# Varying a minibinder against a bacterial cupin domain-containing protein

Our target is a bacterial cupin domain-containing protein.

Target sequence: MEYSLIHKINKQKIEGKVFIKDAIDATGTEISFNSLAPKAEQPYFHIHKKNEETYIILKGYGYFQVDGNCFEIKEGSVIRVAPSGIRGIKNNSDETMIYIVIQSKENSLEEHTTDDGERVSFDPKW

Starting binder: NEEEEAALRQQEIWTASFLRQDRPPEGVAFARSQVEWAKKRGFSPEFVEKMEEAARELREKIARRR

Predicted complex (target, then binder):
Amino acid sequence: MEYSLIHKINKQKIEGKVFIKDAIDATGTEISFNSLAPKAEQPYFHIHKKNEETYIILKGYGYFQVDGNCFEIKEGSVIRVAPSGIRGIKNNSDETMIYIVIQSKENSLEEHTTDDGERVSFDPKW
Amino acid sequence: NEEEEAALRQQEIWTASFLRQDRPPEGVAFARSQVEWAKKRGFSPEFVEKMEEAARELREKIARRR
């Protein structure tokens, strides 16, 4: 299957933790859209054994910590956490915080530059 | 208190999201983690009991769906 498409992810209707991998048959990443209620925190700290995580803050502001190093996050913040990093996130705003988490195996990019890409001549169909 | 109210609201929202998705291991892990978290944060005994009951209900609902 060359591609998958889903239109139903509505940022304003993200309630809780919504997993994407299965919806699009992703094989290299686990992606979730997440919400934290106003002033709420994720009710656990955790690590991974092999996978790294990248957090992308879409709405709200608050705090993130890794191994006890606490710092502010806001819309547009991007945080990469190594597998063993003990991470936690808290919404310190009066609105719902929305963020994406991308989980992938650490060191899994084969060609992490433009060298893996190849430009192709093709007629647009729009 | 405000922290406990926020925690309850968050628990309800995430529980509902796990129940809408076919991810039993993640739902069970969440149920377990929220109880451990509540105990470590030093919330009231009454709040911890509410979280324990909520976690038990989530695990039971997940099990019945299978």

None of these binders was made or assayed, so every structure and binding effect is a prediction.

## 1. R23V, Q34L and W37N

With R23V, Q34L and W37N, predicted affinity decreased sharply. In the starting binder, loop residue Arg23 lay against the target's Phe19 and formed salt bridges with its Asp22 and Glu30. On helix 2, Gln34 and Trp37 covered target Pro43, and Trp37 hydrogen-bonded to Glu41. The variant found no reliable binding position, so we could not separate the replacements' effects.

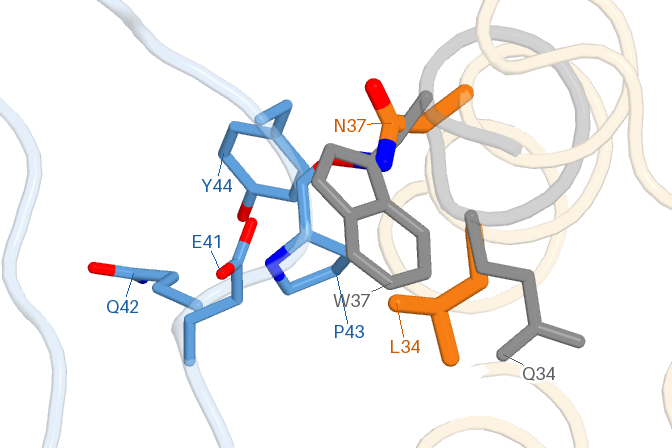
W37N and Q34L near target Glu41, Pro43 and Tyr44, with old side chains gray, new ones orange and target residues blue. Only one of the repeated predictions is pictured each time, with dashes for its possible hydrogen bonds; a bond that most other predictions lack is treated as absent in the text.

## 2. F18V, Q21Y and S33W

The variant carrying F18V, Q21Y and S33W was predicted to bind far worse. On helix 1, Phe18 had rested on the target's Lys17 and Phe19, while Gln21 hydrogen-bonded to their backbone. Ser33, on helix 2, had touched target Tyr44. No dependable complex emerged; lost aromatic surface, lost hydrogen bonds or crowding could each have contributed.

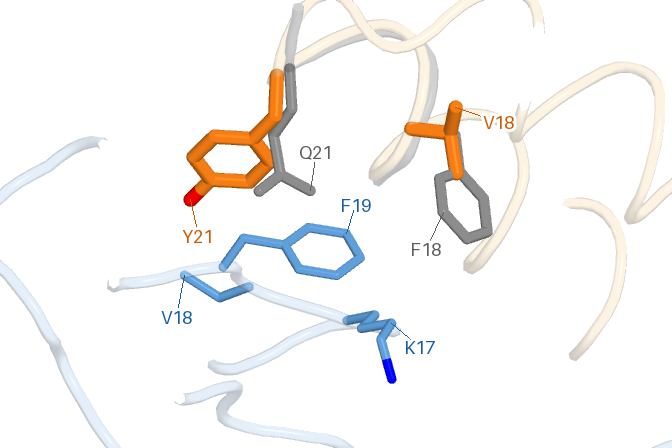
Q21Y and F18V beside target Lys17, Val18 and Phe19.

## 3. Q10N and W37L

After Q10N and W37L, the modelled interface improved. On helix 1, Asn10 touched only target Ala40, giving up glutamine's hydrogen bonds to the Ser35 and Ala37 backbone. Leu37 still covered the target's Glu41 and Pro43, without tryptophan's hydrogen bond. Those losses hardly explained a gain, although binder Glu2 now reached target Lys39, and binder Trp14 reached Asn34. This became the running best.

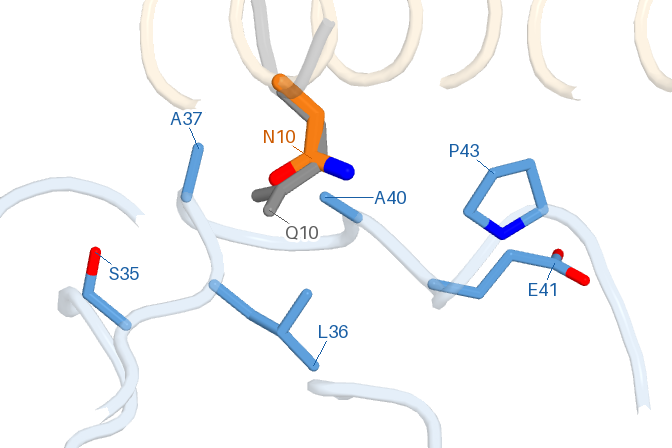
Q10N with target Ser35, Leu36, Ala37 and Ala40.

## 4. E2D and Q21N

E2D and Q21N decreased predicted affinity. At the start of helix 1, Asp2 lost glutamate's contact with target Lys39, along with its proximity to the like-charged Asp94. Asn21 still hydrogen-bonded to the target's Lys17 backbone but merely leaned on Phe19. Both side chains were a carbon shorter, so reach may have mattered.

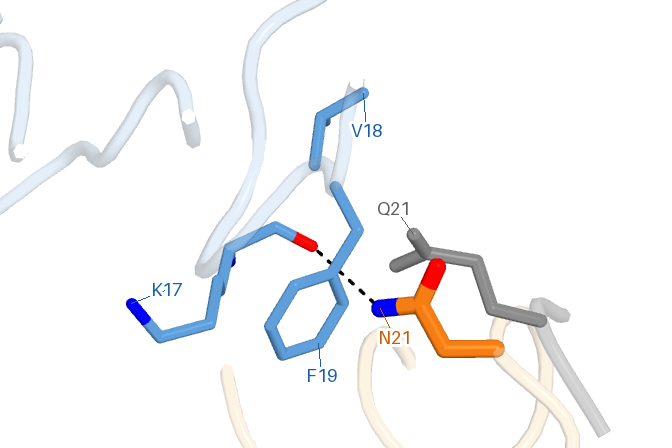
Q21N next to target Lys17, Val18 and Phe19.

## 5. R23I and R41F

Under R23I and R41F, the modelled interface deteriorated severely. In the running best, Arg23 lay on target Phe19, and Arg41, on helix 2, paired with target Glu41. Both replacements swapped positive charge for hydrophobic bulk near acidic groups, a plausible mismatch, but the placement was too uncertain to inspect.

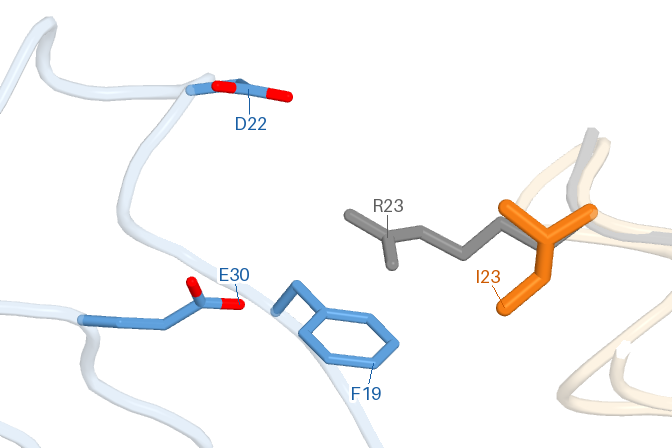
R23I, overlaid on the earlier design's pose, near target Phe19, Asp22 and Glu30.

## 6. I13Q and Q34S

Predicted affinity increased with I13Q and Q34S. On helix 1, Gln13 sat against target Glu15 as isoleucine had, perhaps making a better polar neighbor for that acid. Ser34 only grazed target Pro43, while nearby binder Phe30 gained contact with Gln42. Neither replacement could be credited alone, and both entered the running best.

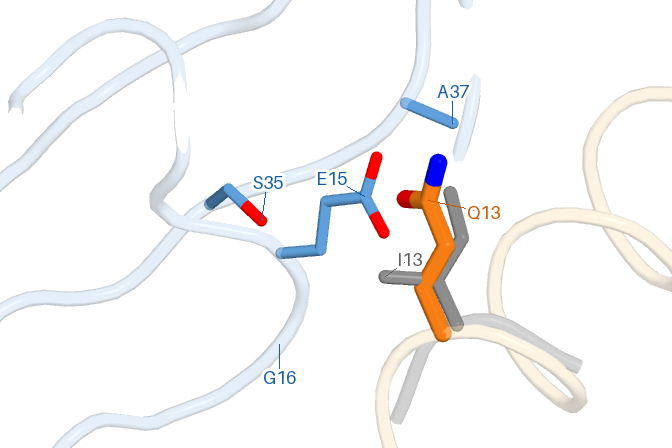
I13Q near target Glu15 and Gly16.

## 7. F47M and A55Q

F47M and A55Q left predicted affinity about the same. Both positions lay on helix 3, with no lasting target contact before or after. We stayed with the running best.

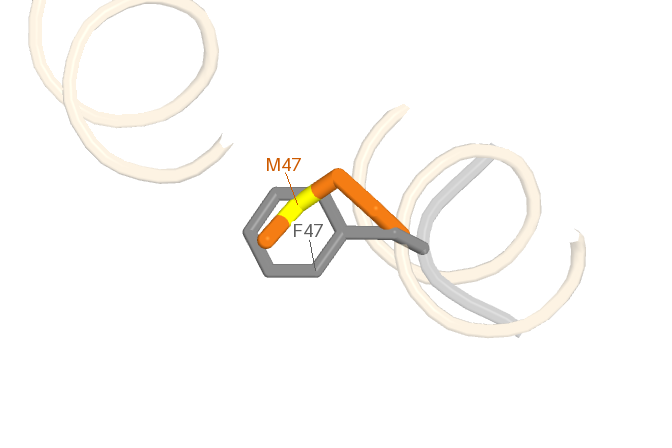
F47M, with no target residue near enough to draw.

## 8. N10L and W14M

Combining N10L and W14M decreased predicted affinity steeply. Leu10 added contact with target Leu36. Met14, however, kept only the target's Gly16 and Lys17, losing tryptophan's contacts with Asn34 and Gln42 and its hydrogen bond to the Ser35 backbone. Methionine has neither a broad ring nor a side-chain donor, which made it the likelier cause.

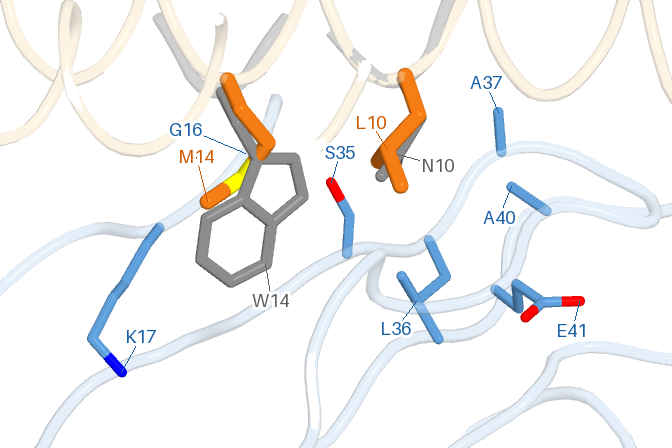
N10L and W14M among target Gly16, Lys17, Ser35, Leu36 and Ala40.

## 9. S17L, F18I and L37F

With S17L, F18I and L37F, the binder was predicted to bind much worse. On helix 1, Ser17 had nestled against target Gly16 and hydrogen-bonded to the Lys17 backbone, a bond leucine's side chain cannot make. The variant also removed the Phe18 ring and placed a larger residue where Leu37 had met target Pro43. Without a credible complex, the cause remained open.

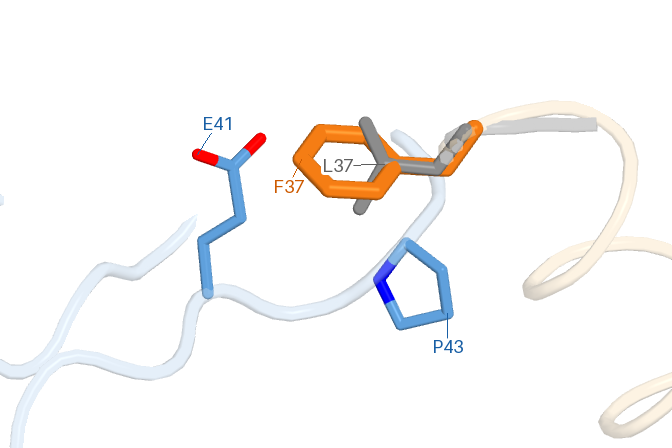
L37F, overlaid on the earlier design's pose, beside target Glu41 and Pro43.

## 10. F30Y, S33A and F47M

The modelled interface held about level after F30Y, S33A and F47M. On helix 2, Tyr30 kept phenylalanine's contacts with the target's Gln42, Pro43 and Tyr44 and added a hydrogen bond to Gln42. Ala33 sat much as serine had, and Met47 stayed off the target. The extra bond brought no evident benefit, and the running best stood.

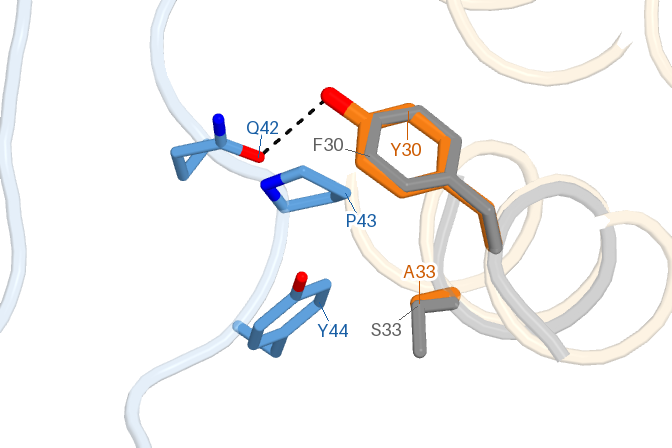
F30Y and S33A against target Gln42, Pro43 and Tyr44.

## 11. Q13A, W14F and L37H

Q13A, W14F and L37H caused the modelled interface to deteriorate. Ala13 still touched target Glu15, and His37 added a hydrogen bond to target Glu41. Phe14 retained much of tryptophan's packing but lost the target's Asn34 and the hydrogen bond to Ser35. This suggested that a ring alone could not substitute for tryptophan, though the replacement was not isolated.

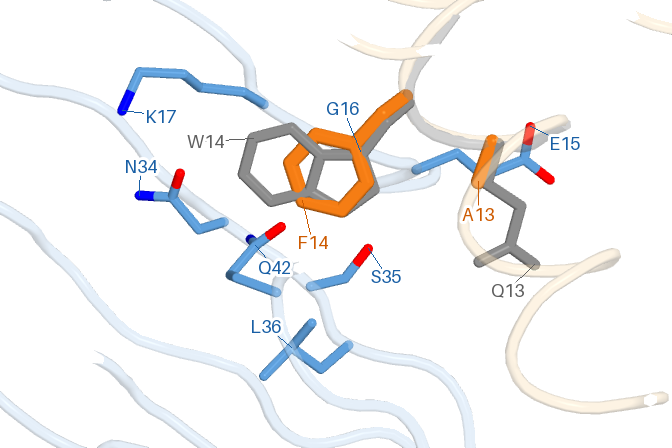
W14F and Q13A near target Glu15, Gly16, Lys17, Asn34 and Ser35.

## 12. R9G and Q21N

The binder with R9G and Q21N was predicted to bind worse. Gly9 lost arginine's contact with target Ala37 and may have loosened helix 1. Asn21 again bonded to the target's Lys17 backbone but not to Phe19. Seeing that loss in another weaker variant strengthened the case for glutamine's length.

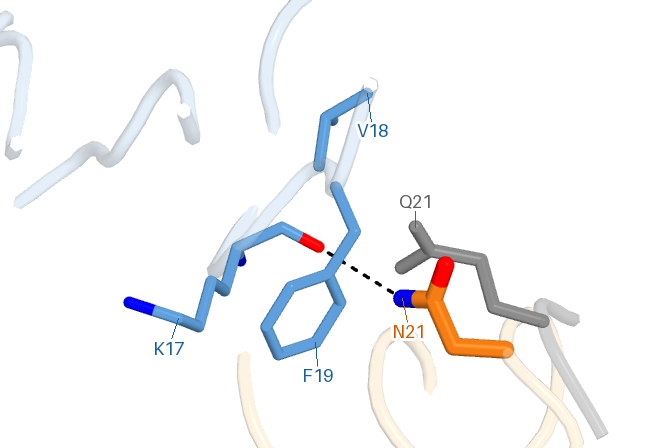
Q21N alongside target Lys17, Val18 and Phe19.

## 13. Q13N, L37Y and R41K

Predicted affinity was essentially unchanged by Q13N, L37Y and R41K. Asn13 stayed against target Glu15. Tyr37 preserved leucine's packing and added a hydrogen bond to target Glu41, while Lys41 failed to maintain arginine's salt bridge there. The gain and loss may have cancelled, and none of these replacements was kept.

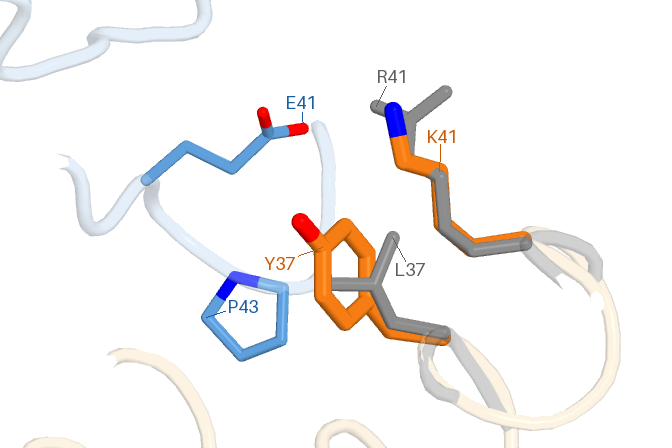
L37Y and R41K near target Glu41 and Pro43.

## 14. R23E and R41Y

When R23E and R41Y were introduced, predicted affinity decreased. Glu23 lost arginine's contact with target Phe19, possibly repelled by the target's nearby Asp22 and Glu30. Tyr41 lay against target Glu41 and hydrogen-bonded to it, but supplied no opposing charge.

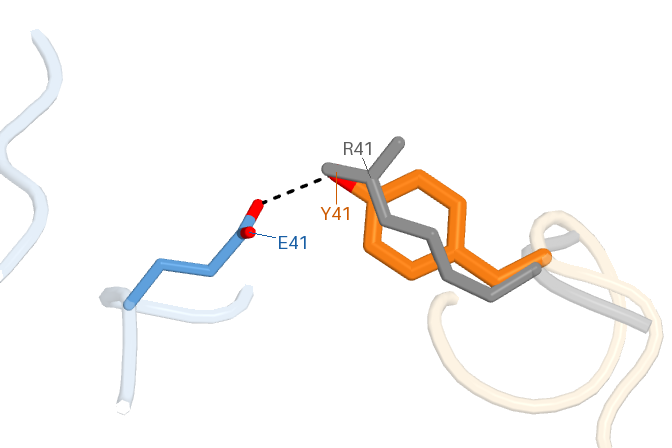
R41Y beside target Glu41.

## 15. N10M, W14I and R41N

N10M, W14I and R41N produced a variant predicted to bind far worse. Asn10 had touched target Ala40, Trp14 had hydrogen-bonded to Ser35, and Arg41 had paired with Glu41. The variant could not be placed with confidence. The result fitted the earlier tryptophan replacements, although the other changes may have contributed.

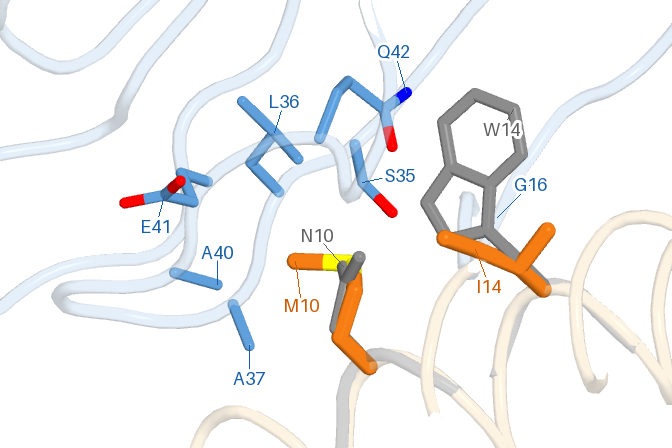
W14I and N10M, overlaid on the earlier design's pose, near target Gly16, Ser35, Leu36 and Ala40.

## 16. A6G, D22N and K40R

The modelled interface improved with A6G, D22N and K40R. On helix 1, Ala6 had rested on the target's Lys39 and Ala40, whereas Gly6 just brushed Ala37, Pro38 and Ala40. Binder Asn22, in the loop, and Arg40, on helix 2, made no lasting target contact, like their predecessors. Binder Glu3 gained a salt bridge with target Lys90, perhaps because glycine let the helix settle differently. All three replacements joined the running best.

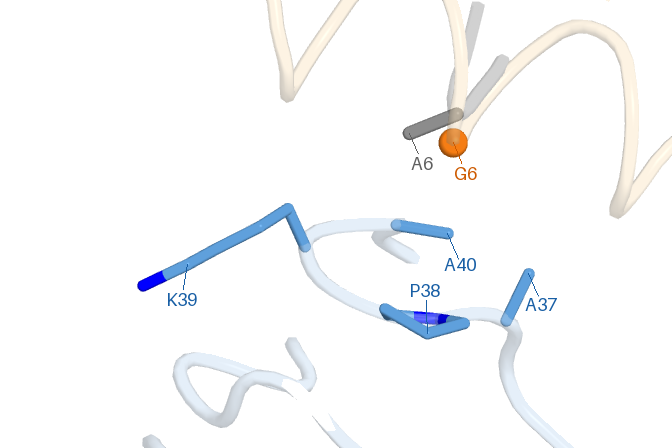
A6G near target Ala37, Pro38, Lys39 and Ala40.

## 17. F18Y, R23Y and A55Q

Following F18Y, R23Y and A55Q, predicted affinity decreased greatly, and no trustworthy complex remained. Phe18 and Arg23 had both touched target Phe19, with Arg23 also pairing with target Asp22. Since A55Q had appeared in a neutral variant, suspicion fell on the added hydroxyl at 18, the lost charge at 23, or both.

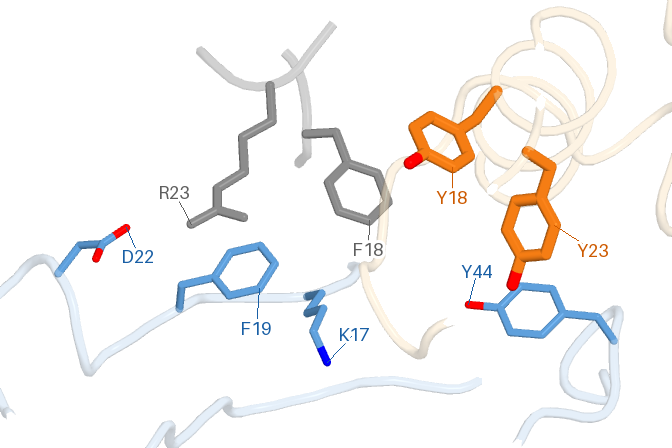
F18Y and R23Y, overlaid on the earlier design's pose, near target Lys17, Phe19 and Asp22.

## What this target wants

The best design overall was variant 16, carrying A6G, Q10N, I13Q, D22N, Q34S, W37L and K40R. It was predicted to bind far better than the start, with a confidently modelled interface.

Final binder: NEEEEGALRNQEQWTASFLRQNRPPEGVAFARSSVELAKRRGFSPEFVEKMEEAARELREKIARRR

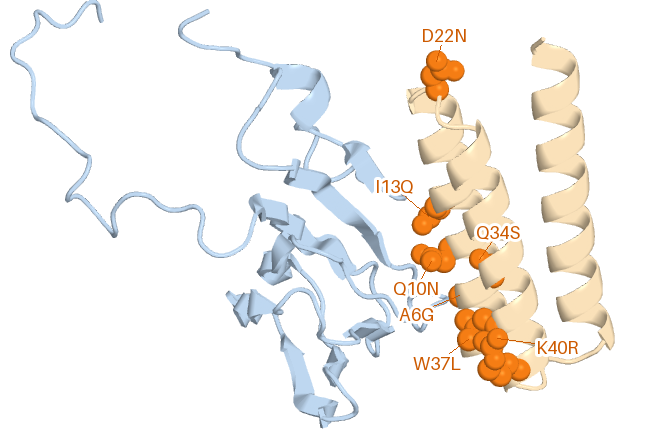
The final complex, with the target pale blue, the binder pale orange and side chains differing from the start as orange spheres.

Along helix 1, the predictions favored side chains that hydrogen-bond to the target's backbone: Asn10 to Ala37 in the final model, Trp14 to Ser35, Ser17 to Lys17, Arg20 to Glu15, and Gln21 to Lys17 and Phe19. They also favored binder Phe18 and Arg23 around target Phe19, with the arginine facing the target's Asp22.

On helix 2, they favored an aromatic residue at 30 and a small one at 33 against the target's Pro43 region. Leucine suited position 37, where tyrosine was tolerated too. Arg41 complemented target Glu41, though one variant lost that salt bridge without a net cost.

The predictions argued against replacing Trp14, Phe18, Gln21 or Arg23, since every variant that did so fared worse. Because replacements always came in groups, that pattern was suggestive rather than conclusive. Extra hydrogen bonds from helix 2 brought no clear gain, and neither did changes to helix 3.